# Design review: a nanobody against a clostridial anti-sigma factor antagonist

The target is an anti-sigma factor antagonist from Clostridia.

Target sequence: MPVTIETNGSTMTARLSGELDHHHTQKLREEIDRSVQKERPARLALDFSGVEFMDSSGIGLVLGRYRMMQELNGKLVLRAMPPHIRRVMRVAGIGSLEIEEESCV

Starting nanobody, numbered sequentially along the chain: QVQLVESGGGLVQAGGSLRLSCAASGSISIILAYGWYRQAPGKQRDFLAVIFRSGGTNYADSVKGRFTISRDNAKNTAYLQMNSLKVEDTAVYYCAALSASDLSTVYWGQGTQVTVSS

In silico complex, binder last:
Amino acid sequence: MPVTIETNGSTMTARLSGELDHHHTQKLREEIDRSVQKERPARLALDFSGVEFMDSSGIGLVLGRYRMMQELNGKLVLRAMPPHIRRVMRVAGIGSLEIEEESCV
Amino acid sequence: QVQLVESGGGLVQAGGSLRLSCAASGSISIILAYGWYRQAPGKQRDFLAVIFRSGGTNYADSVKGRFTISRDNAKNTAYLQMNSLKVEDTAVYYCAALSASDLSTVYWGQGTQVTVSS
């Protein structure tokens, strides 16, 4: 499943969809990382509005992008999380990190 | 509905070890993830570790290398092995679970006290 990436000013948005599991996350990570390295945004927003399911692979995607943005002195934003995805994030400890959350616009 | 009961807490000297258990019961089909948290008096509840059914884990930096989360799916039980305990690890320890069949609620146990003496 391709990721949709767009940049508006200093914010890059990666729109995720479907299932964030072992089979789907490797390609997403590579595409997001390539775009971030090229454009070096101040903010990377991961949009979860189309995400139906996520497991530990999806958590790894979030944690890896958090670390990458910390190294770039930028911010990771989690955007438009459906309630069930927010619950997975909470149980997995994402809330203990300095990560901004935004509602869908 | 899922009920969680923590056990294994107690008093231990600094440098010691404890193993906590979290037994899940009730209307259980599959537990997607178990998490461990702790709360010291007057502080927020802090994340410690999570383990997914697939075996993937995440740890808070403060406990990485000292604490190990594991699960036994046949027993619907999660464990937290705590080694090299420090006085600052003193807290009430809570288990959390997310059931694959009920994503509307994070289930929490009532907690077990761990006290680390110097």

Every structure and every binding outcome described here was computed, and none was measured.

1. The first design carried a single substitution, Ala33Pro, in CDR1 of the binder. Ala33 was a small side chain that only grazed the target's Val91. The design was predicted to bind about as well as the starting nanobody, which stayed the current lead. Pro33 did pack against Val91, but Phe52 lost its packing on the target's Ala92 and Ser54 lost its hydrogen bond to Ser56. The binder's Tyr37 also moved its side-chain hydrogen bond from the backbone of Val91 to that of Gly93. The small nonpolar gain was probably offset by those losses.

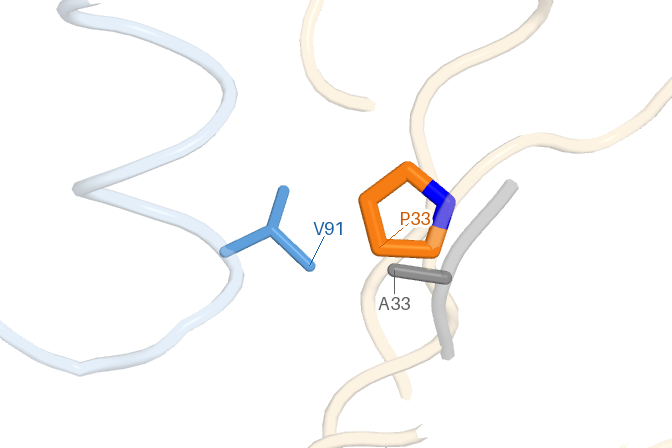
Ala33Pro beside the target's Val91, with the old side chain in gray, the new one in orange and the target residue in blue. Each close-up shows one of several predicted models, with close polar atoms joined by dashes; the text follows the consensus of the predictions, so the two can differ.

2. The second design combined Leu32Val in CDR1 with Gly56His in CDR2. Leu32 lightly touched the target's Phe53, Met54 and Val88, while Gly56 sat near Ser56 of the target with no side chain to offer. The pair is expected to be a much weaker binder, and the lead was unchanged. The model could no longer place the binder reliably, so there are no new contacts to interpret. Valine is a smaller nonpolar group and histidine a far bulkier one than glycine; either change could have contributed, and this design cannot separate them.

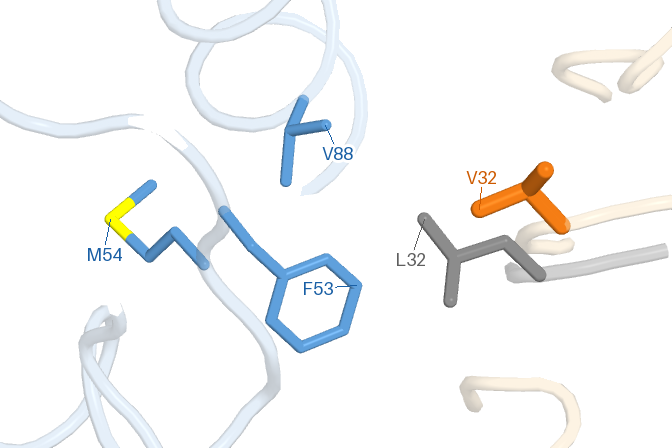
Leu32Val near the target's Phe53, Met54 and Val88.

3. Next came Leu98Phe, alone, in CDR3. Leu98 packed against the target's Arg87, Val88 and Val91, a patch formed by two valines and the carbon chain of an arginine. The design was far inferior by the score, and the starting nanobody remained the lead. No dependable placement of Phe98 emerged. Since both side chains are nonpolar, lost greasiness is an unlikely cause; the larger aromatic ring may simply not fit where leucine did.

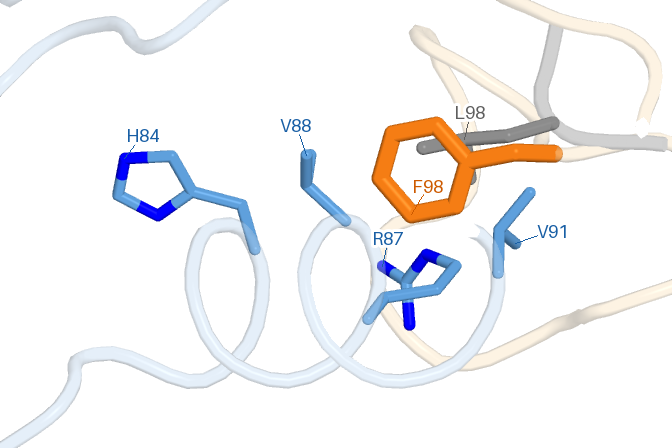
Leu98Phe beside the target's His84, Arg87, Val88 and Val91.

4. Two CDR2 positions changed together in the next design: Phe52Lys and Asn58Leu. Phe52 had broad contact with the target, packing on Asp55, Ser56, Ile59, Val88 and Ala92. Asn58 used its side chain to hydrogen-bond to the backbone of Ala92. The double substitution is predicted to bind far worse, and it was set aside. The modelled complex lost its settled arrangement. Putting a charged lysine where an aromatic ring had met Ile59, Val88 and Ala92 is a plausible cause, but the loss of Asn58's hydrogen bond may also have mattered.

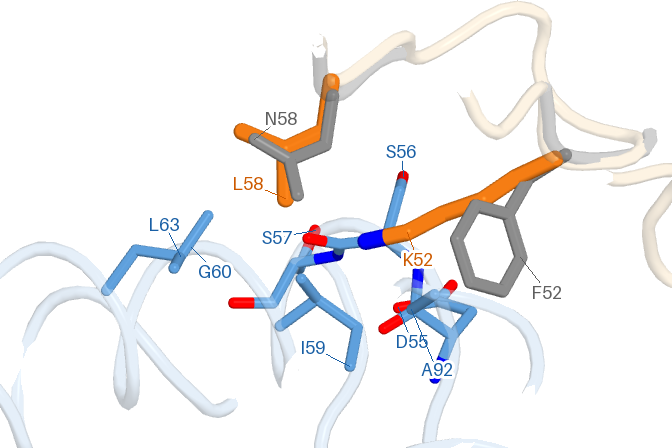
Phe52Lys and Asn58Leu, laid onto the earlier pose, near the target's Asp55, Ser56, Ser57, Ile59, Gly60, Leu63 and Ala92.

5. This design paired Ser54Asp in CDR2 with Ser104Thr in CDR3. Ser54 hydrogen-bonded to the target's Ser56, and Ser104 made a hydrogen bond from its own backbone to Arg87. Together they are expected to make a stronger binder, so both were carried forward in a new current lead. Asp54 kept the bond to Ser56 and added packing and a hydrogen bond to the target's His22. Thr104 was left with only a light touch on Arg87. The added polar contacts of Asp54 probably helped, even though its negative charge lay close to the target's Asp55, but the pair was not tested separately here.

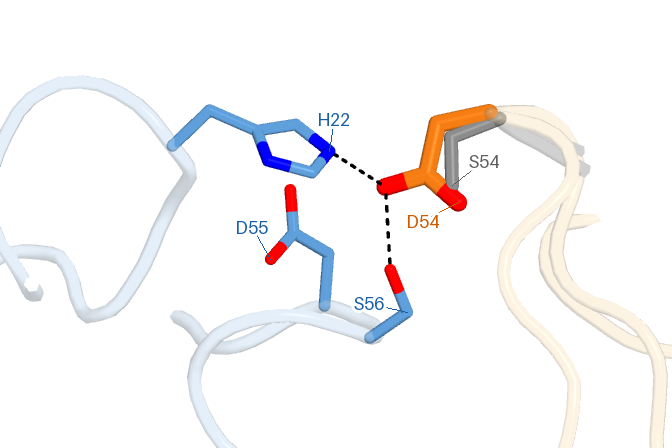
Ser54Asp near the target's His22, Asp55 and Ser56.

6. Gly56Glu in CDR2 and Leu98Arg in CDR3 were then introduced together. As before, Gly56 barely met the target's Ser56, and Leu98 packed on Arg87, Val88 and Val91. By the score this design was far inferior to the current lead, which was kept. Neither new side chain could be placed with confidence. An arginine at 98 would bring positive charge towards the target's Arg87 and replace a nonpolar contact with the valines, a likely source of trouble, although Glu56 may share the blame.

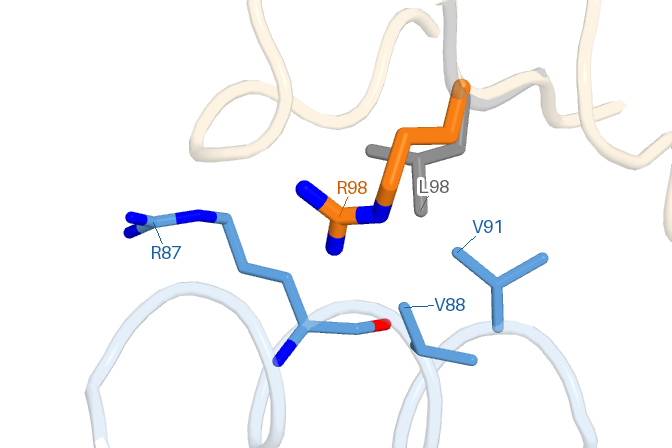
Leu98Arg, laid onto the earlier pose, near the target's Arg87, Val88 and Val91.

7. The next design had one substitution, Val106Ile, near the end of CDR3. Val106 packed on the target's Arg87 and Val91. With isoleucine there, the nanobody is predicted to bind better, and Ile106 joined the current lead. The new side chain packed on Arg87 and Arg90, giving up the closer contact with Val91. Isoleucine is slightly larger than valine and equally nonpolar, so it may cover the carbon chains of the two arginines more fully.

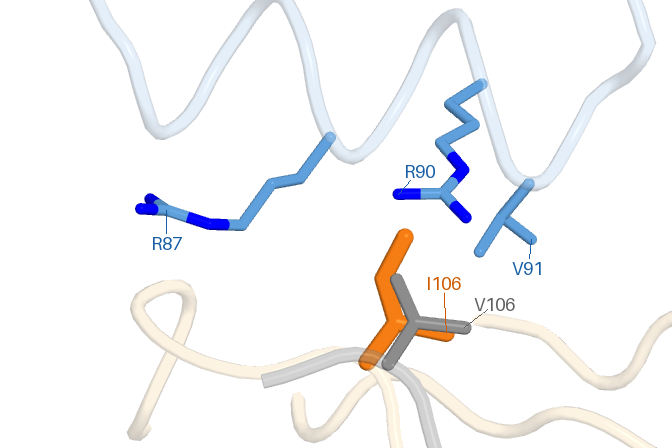
Val106Ile against the target's Arg87, Arg90 and Val91.

8. Asn58Phe followed, in CDR2. In the current lead, Asn58 packed on the target's Leu63 and hydrogen-bonded through its side chain to the backbone of Ala92. The phenylalanine version was superior by the score and became the new lead. Phe58 gave up that hydrogen bond but packed across Ser56, Ile59, Gly60 and Leu63. Nearby, Asp54 gained a hydrogen bond to the backbone of Ser56, while Val50 lost its packing on Val91. A large aromatic side chain probably suits this partly nonpolar surface better than a small polar one.

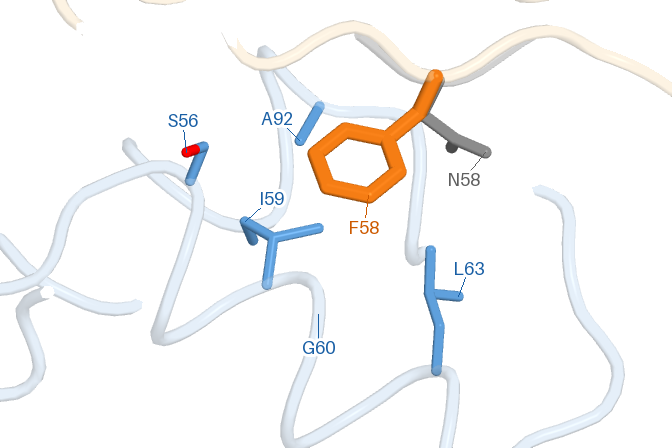
Asn58Phe over the target's Ser56, Ile59, Gly60, Leu63 and Ala92.

9. Ala33Pro was now tried in the improved background. Ala33 still only brushed the target's Val91. The design is expected to bind about as well as the current lead, which was therefore retained. Pro33 packed on Val91, as did Val50 and Ile106, but the binder's Leu32 lost its packing on Phe53. Extra nonpolar contact at Val91 was probably balanced by that loss.

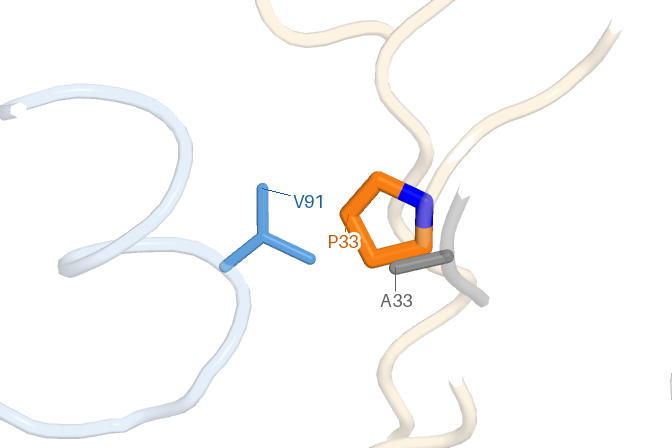
Ala33Pro in the later background, beside the target's Val91.

10. Another design put threonine at the same CDR1 position, Ala33Thr, along with Thr104Ser in CDR3. Ala33 had its slight contact with the target's Val91, and Thr104 had a similarly slight one with Arg87. The combination is predicted to bind worse, and the lead did not change. Thr33 packed on Val91, and Ser104 stayed at the edge of Arg87. Tyr37, Val50 and Ile106 all gained contacts at Val91, while Leu32 lost Phe53. The contact changes do not clearly explain the drop; threonine's polar group beside a valine is one possible cost.

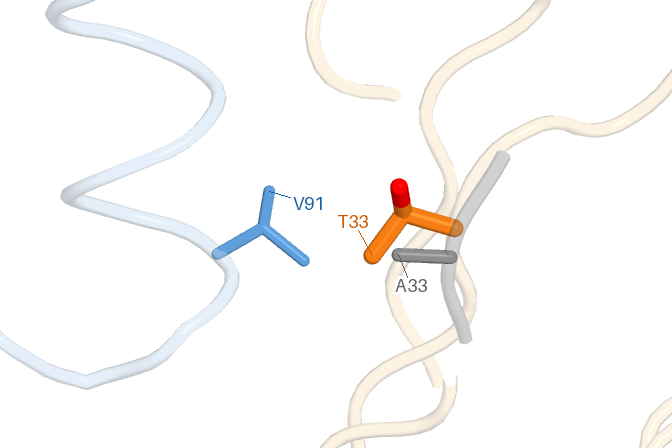
Ala33Thr beside the target's Val91.

11. Val50Phe enlarged a nonpolar residue in CDR2. Val50 packed on the target's Ala92. The result is expected to be a much weaker binder, so valine was kept. Phe50 touched both Val91 and Ala92, and Ile106 gained Val91, yet the binder's Phe52 lost its packing on Ile59 and Ala92, and Leu32 lost Phe53. The bulk of the new ring probably disturbed its neighbours at a higher cost than its own added contact could repay.

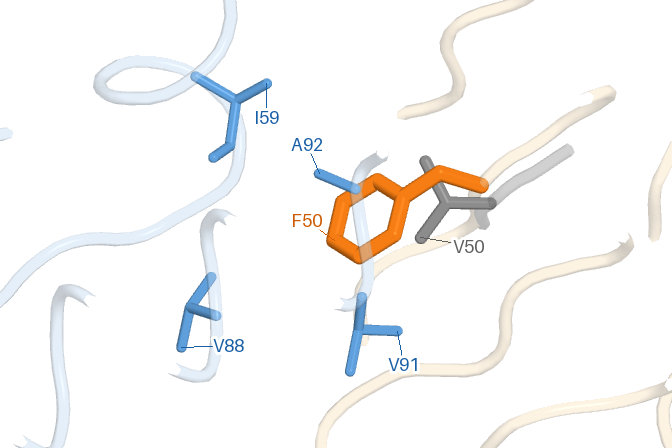
Val50Phe near the target's Ile59, Val88, Val91 and Ala92.

12. Ile28Val was a modest trim in CDR1. Ile28 had no lasting contact with the target. The design ranked level with the current lead by the score, and the lead stood. Val28 made no steady contact either. A small change in size away from the interface would be expected to matter little.

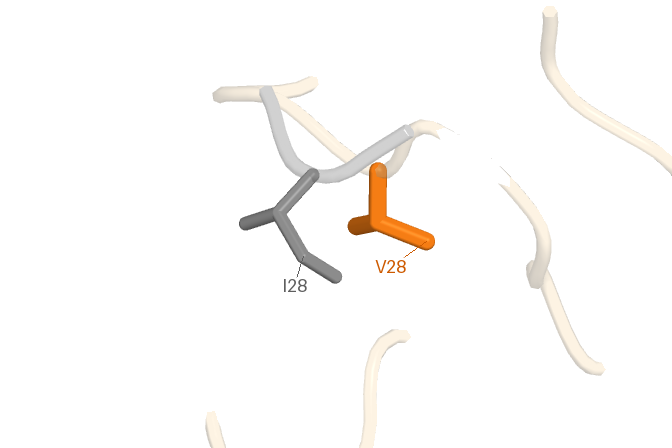
Ile28Val in CDR1, with no target residue close enough to be drawn.

13. Leu103Val shortened a CDR3 side chain. Leu103 packed on the target's His84 and made a hydrogen bond from its own backbone to Arg87. Predicted binding was essentially unchanged, and the lead kept its leucine. Val103 preserved both contacts. Elsewhere, Tyr37, Val50 and Ser99 gained contacts and Leu32 lost Phe53. Valine is still nonpolar, and the backbone bond does not depend directly on the side chain, which probably explains the tolerance.

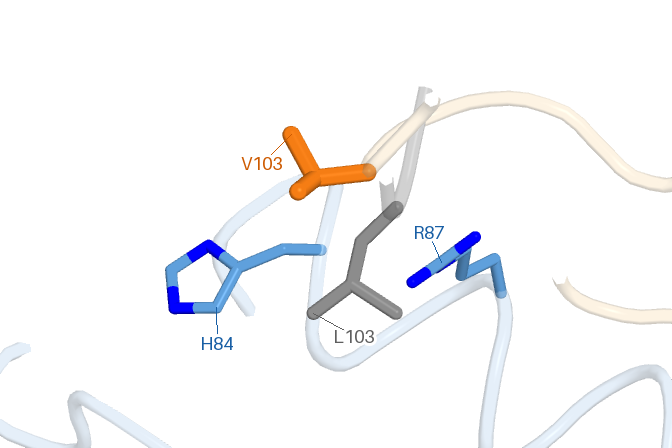
Leu103Val near the target's His84 and Arg87.

14. Thr105Gln lengthened a polar side chain in CDR3. Thr105 made only glancing contact with the target's Arg87. The design is predicted to bind neither clearly better nor clearly worse, and it was not adopted. Gln105 also only skimmed Arg87, though Ile106 gained packing on Val91. One uncharged polar residue had replaced another at the rim, so a small effect is unsurprising.

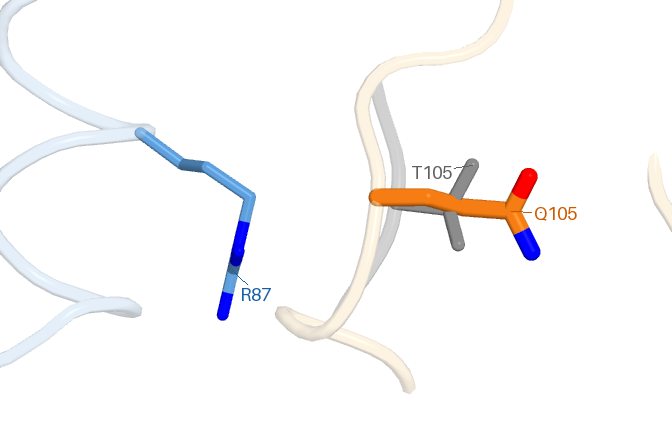
Thr105Gln near the target's Arg87.

15. Ile28Val returned, this time with Thr104Ser. Ile28 had no steady partner on the target, and Thr104 lightly touched Arg87. The pair scored on a par with the current lead, which remained in place. Val28 was still without a contact, whereas Ser104 made a backbone hydrogen bond to Arg87 and Ile106 packed on Val91. These gains brought no predicted benefit, and the contacts do not show why.

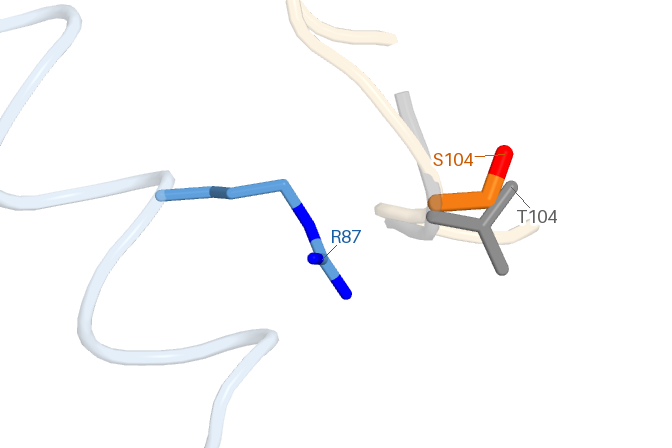
Thr104Ser near the target's Arg87, from the design that also carried Ile28Val.

16. Ser29Gly in CDR1 was combined with Thr104Ser in CDR3. Ser29 had no steady contact with the target, and Thr104 had its usual faint one with Arg87. Predicted binding was again about equal to that of the lead, which was left as it was. Gly29 touched nothing, Ser104 formed the backbone hydrogen bond to Arg87, and Asp54 regained its packing and hydrogen bond to His22. The contacts alone do not explain why these additions failed to raise the score.

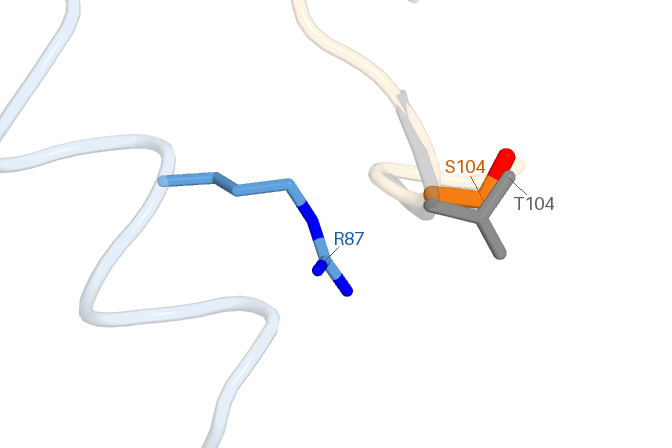
Thr104Ser near the target's Arg87, from the design that also carried Ser29Gly.

The best design overall was the one reached with Asn58Phe. It differs from the starting nanobody by Ser54Asp, Asn58Phe, Ser104Thr and Val106Ile, and is predicted to bind far better.

Final sequence: QVQLVESGGGLVQAGGSLRLSCAASGSISIILAYGWYRQAPGKQRDFLAVIFRDGGTFYADSVKGRFTISRDNAKNTAYLQMNSLKVEDTAVYYCAALSASDLTTIYWGQGTQVTVSS

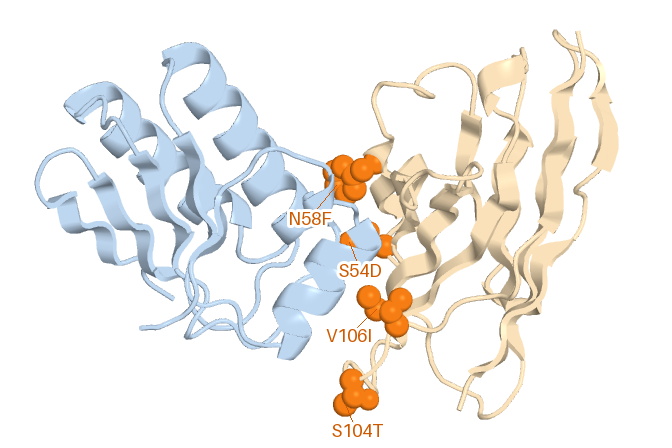
The whole final complex, with the target in pale blue, the binder in pale orange and the side chains that differ from the start as orange spheres.

The predictions favor a largely nonpolar binder surface with a few well-placed polar contacts. In CDR2, position 58 favors a large aromatic that can cover the target's Ile59, Gly60 and Leu63. Position 52 already has a well-placed phenylalanine; lysine there looks risky, though it was tested only alongside Asn58Leu. Position 50 needs to stay compact, since phenylalanine alone was costly. Aspartate at 54 can bond to Ser56, and it probably accounts for most of the gain it shared with Ser104Thr, because returning 104 to serine later made little difference in two designs.

In CDR3, leucine at 98 should be kept against Arg87, Val88 and Val91: phenylalanine failed there by itself, and arginine failed in a pair. Isoleucine at 106 is favored over valine beside Arg87 and Arg90. Position 103 accepts leucine or valine, and 104 and 105 tolerate small polar changes.

In CDR1, proline at 33 brought no gain in either background, and threonine is doubtful. Positions 28 and 29 offer little leverage. Leucine at 32 and glycine at 56 are best left alone until their substitutions are tested singly. Above all, the predictions advise against placing positive charge by the target's arginines, or extra bulk at 50 and 98, and they show that an added contact is no gain if its neighbours lose theirs.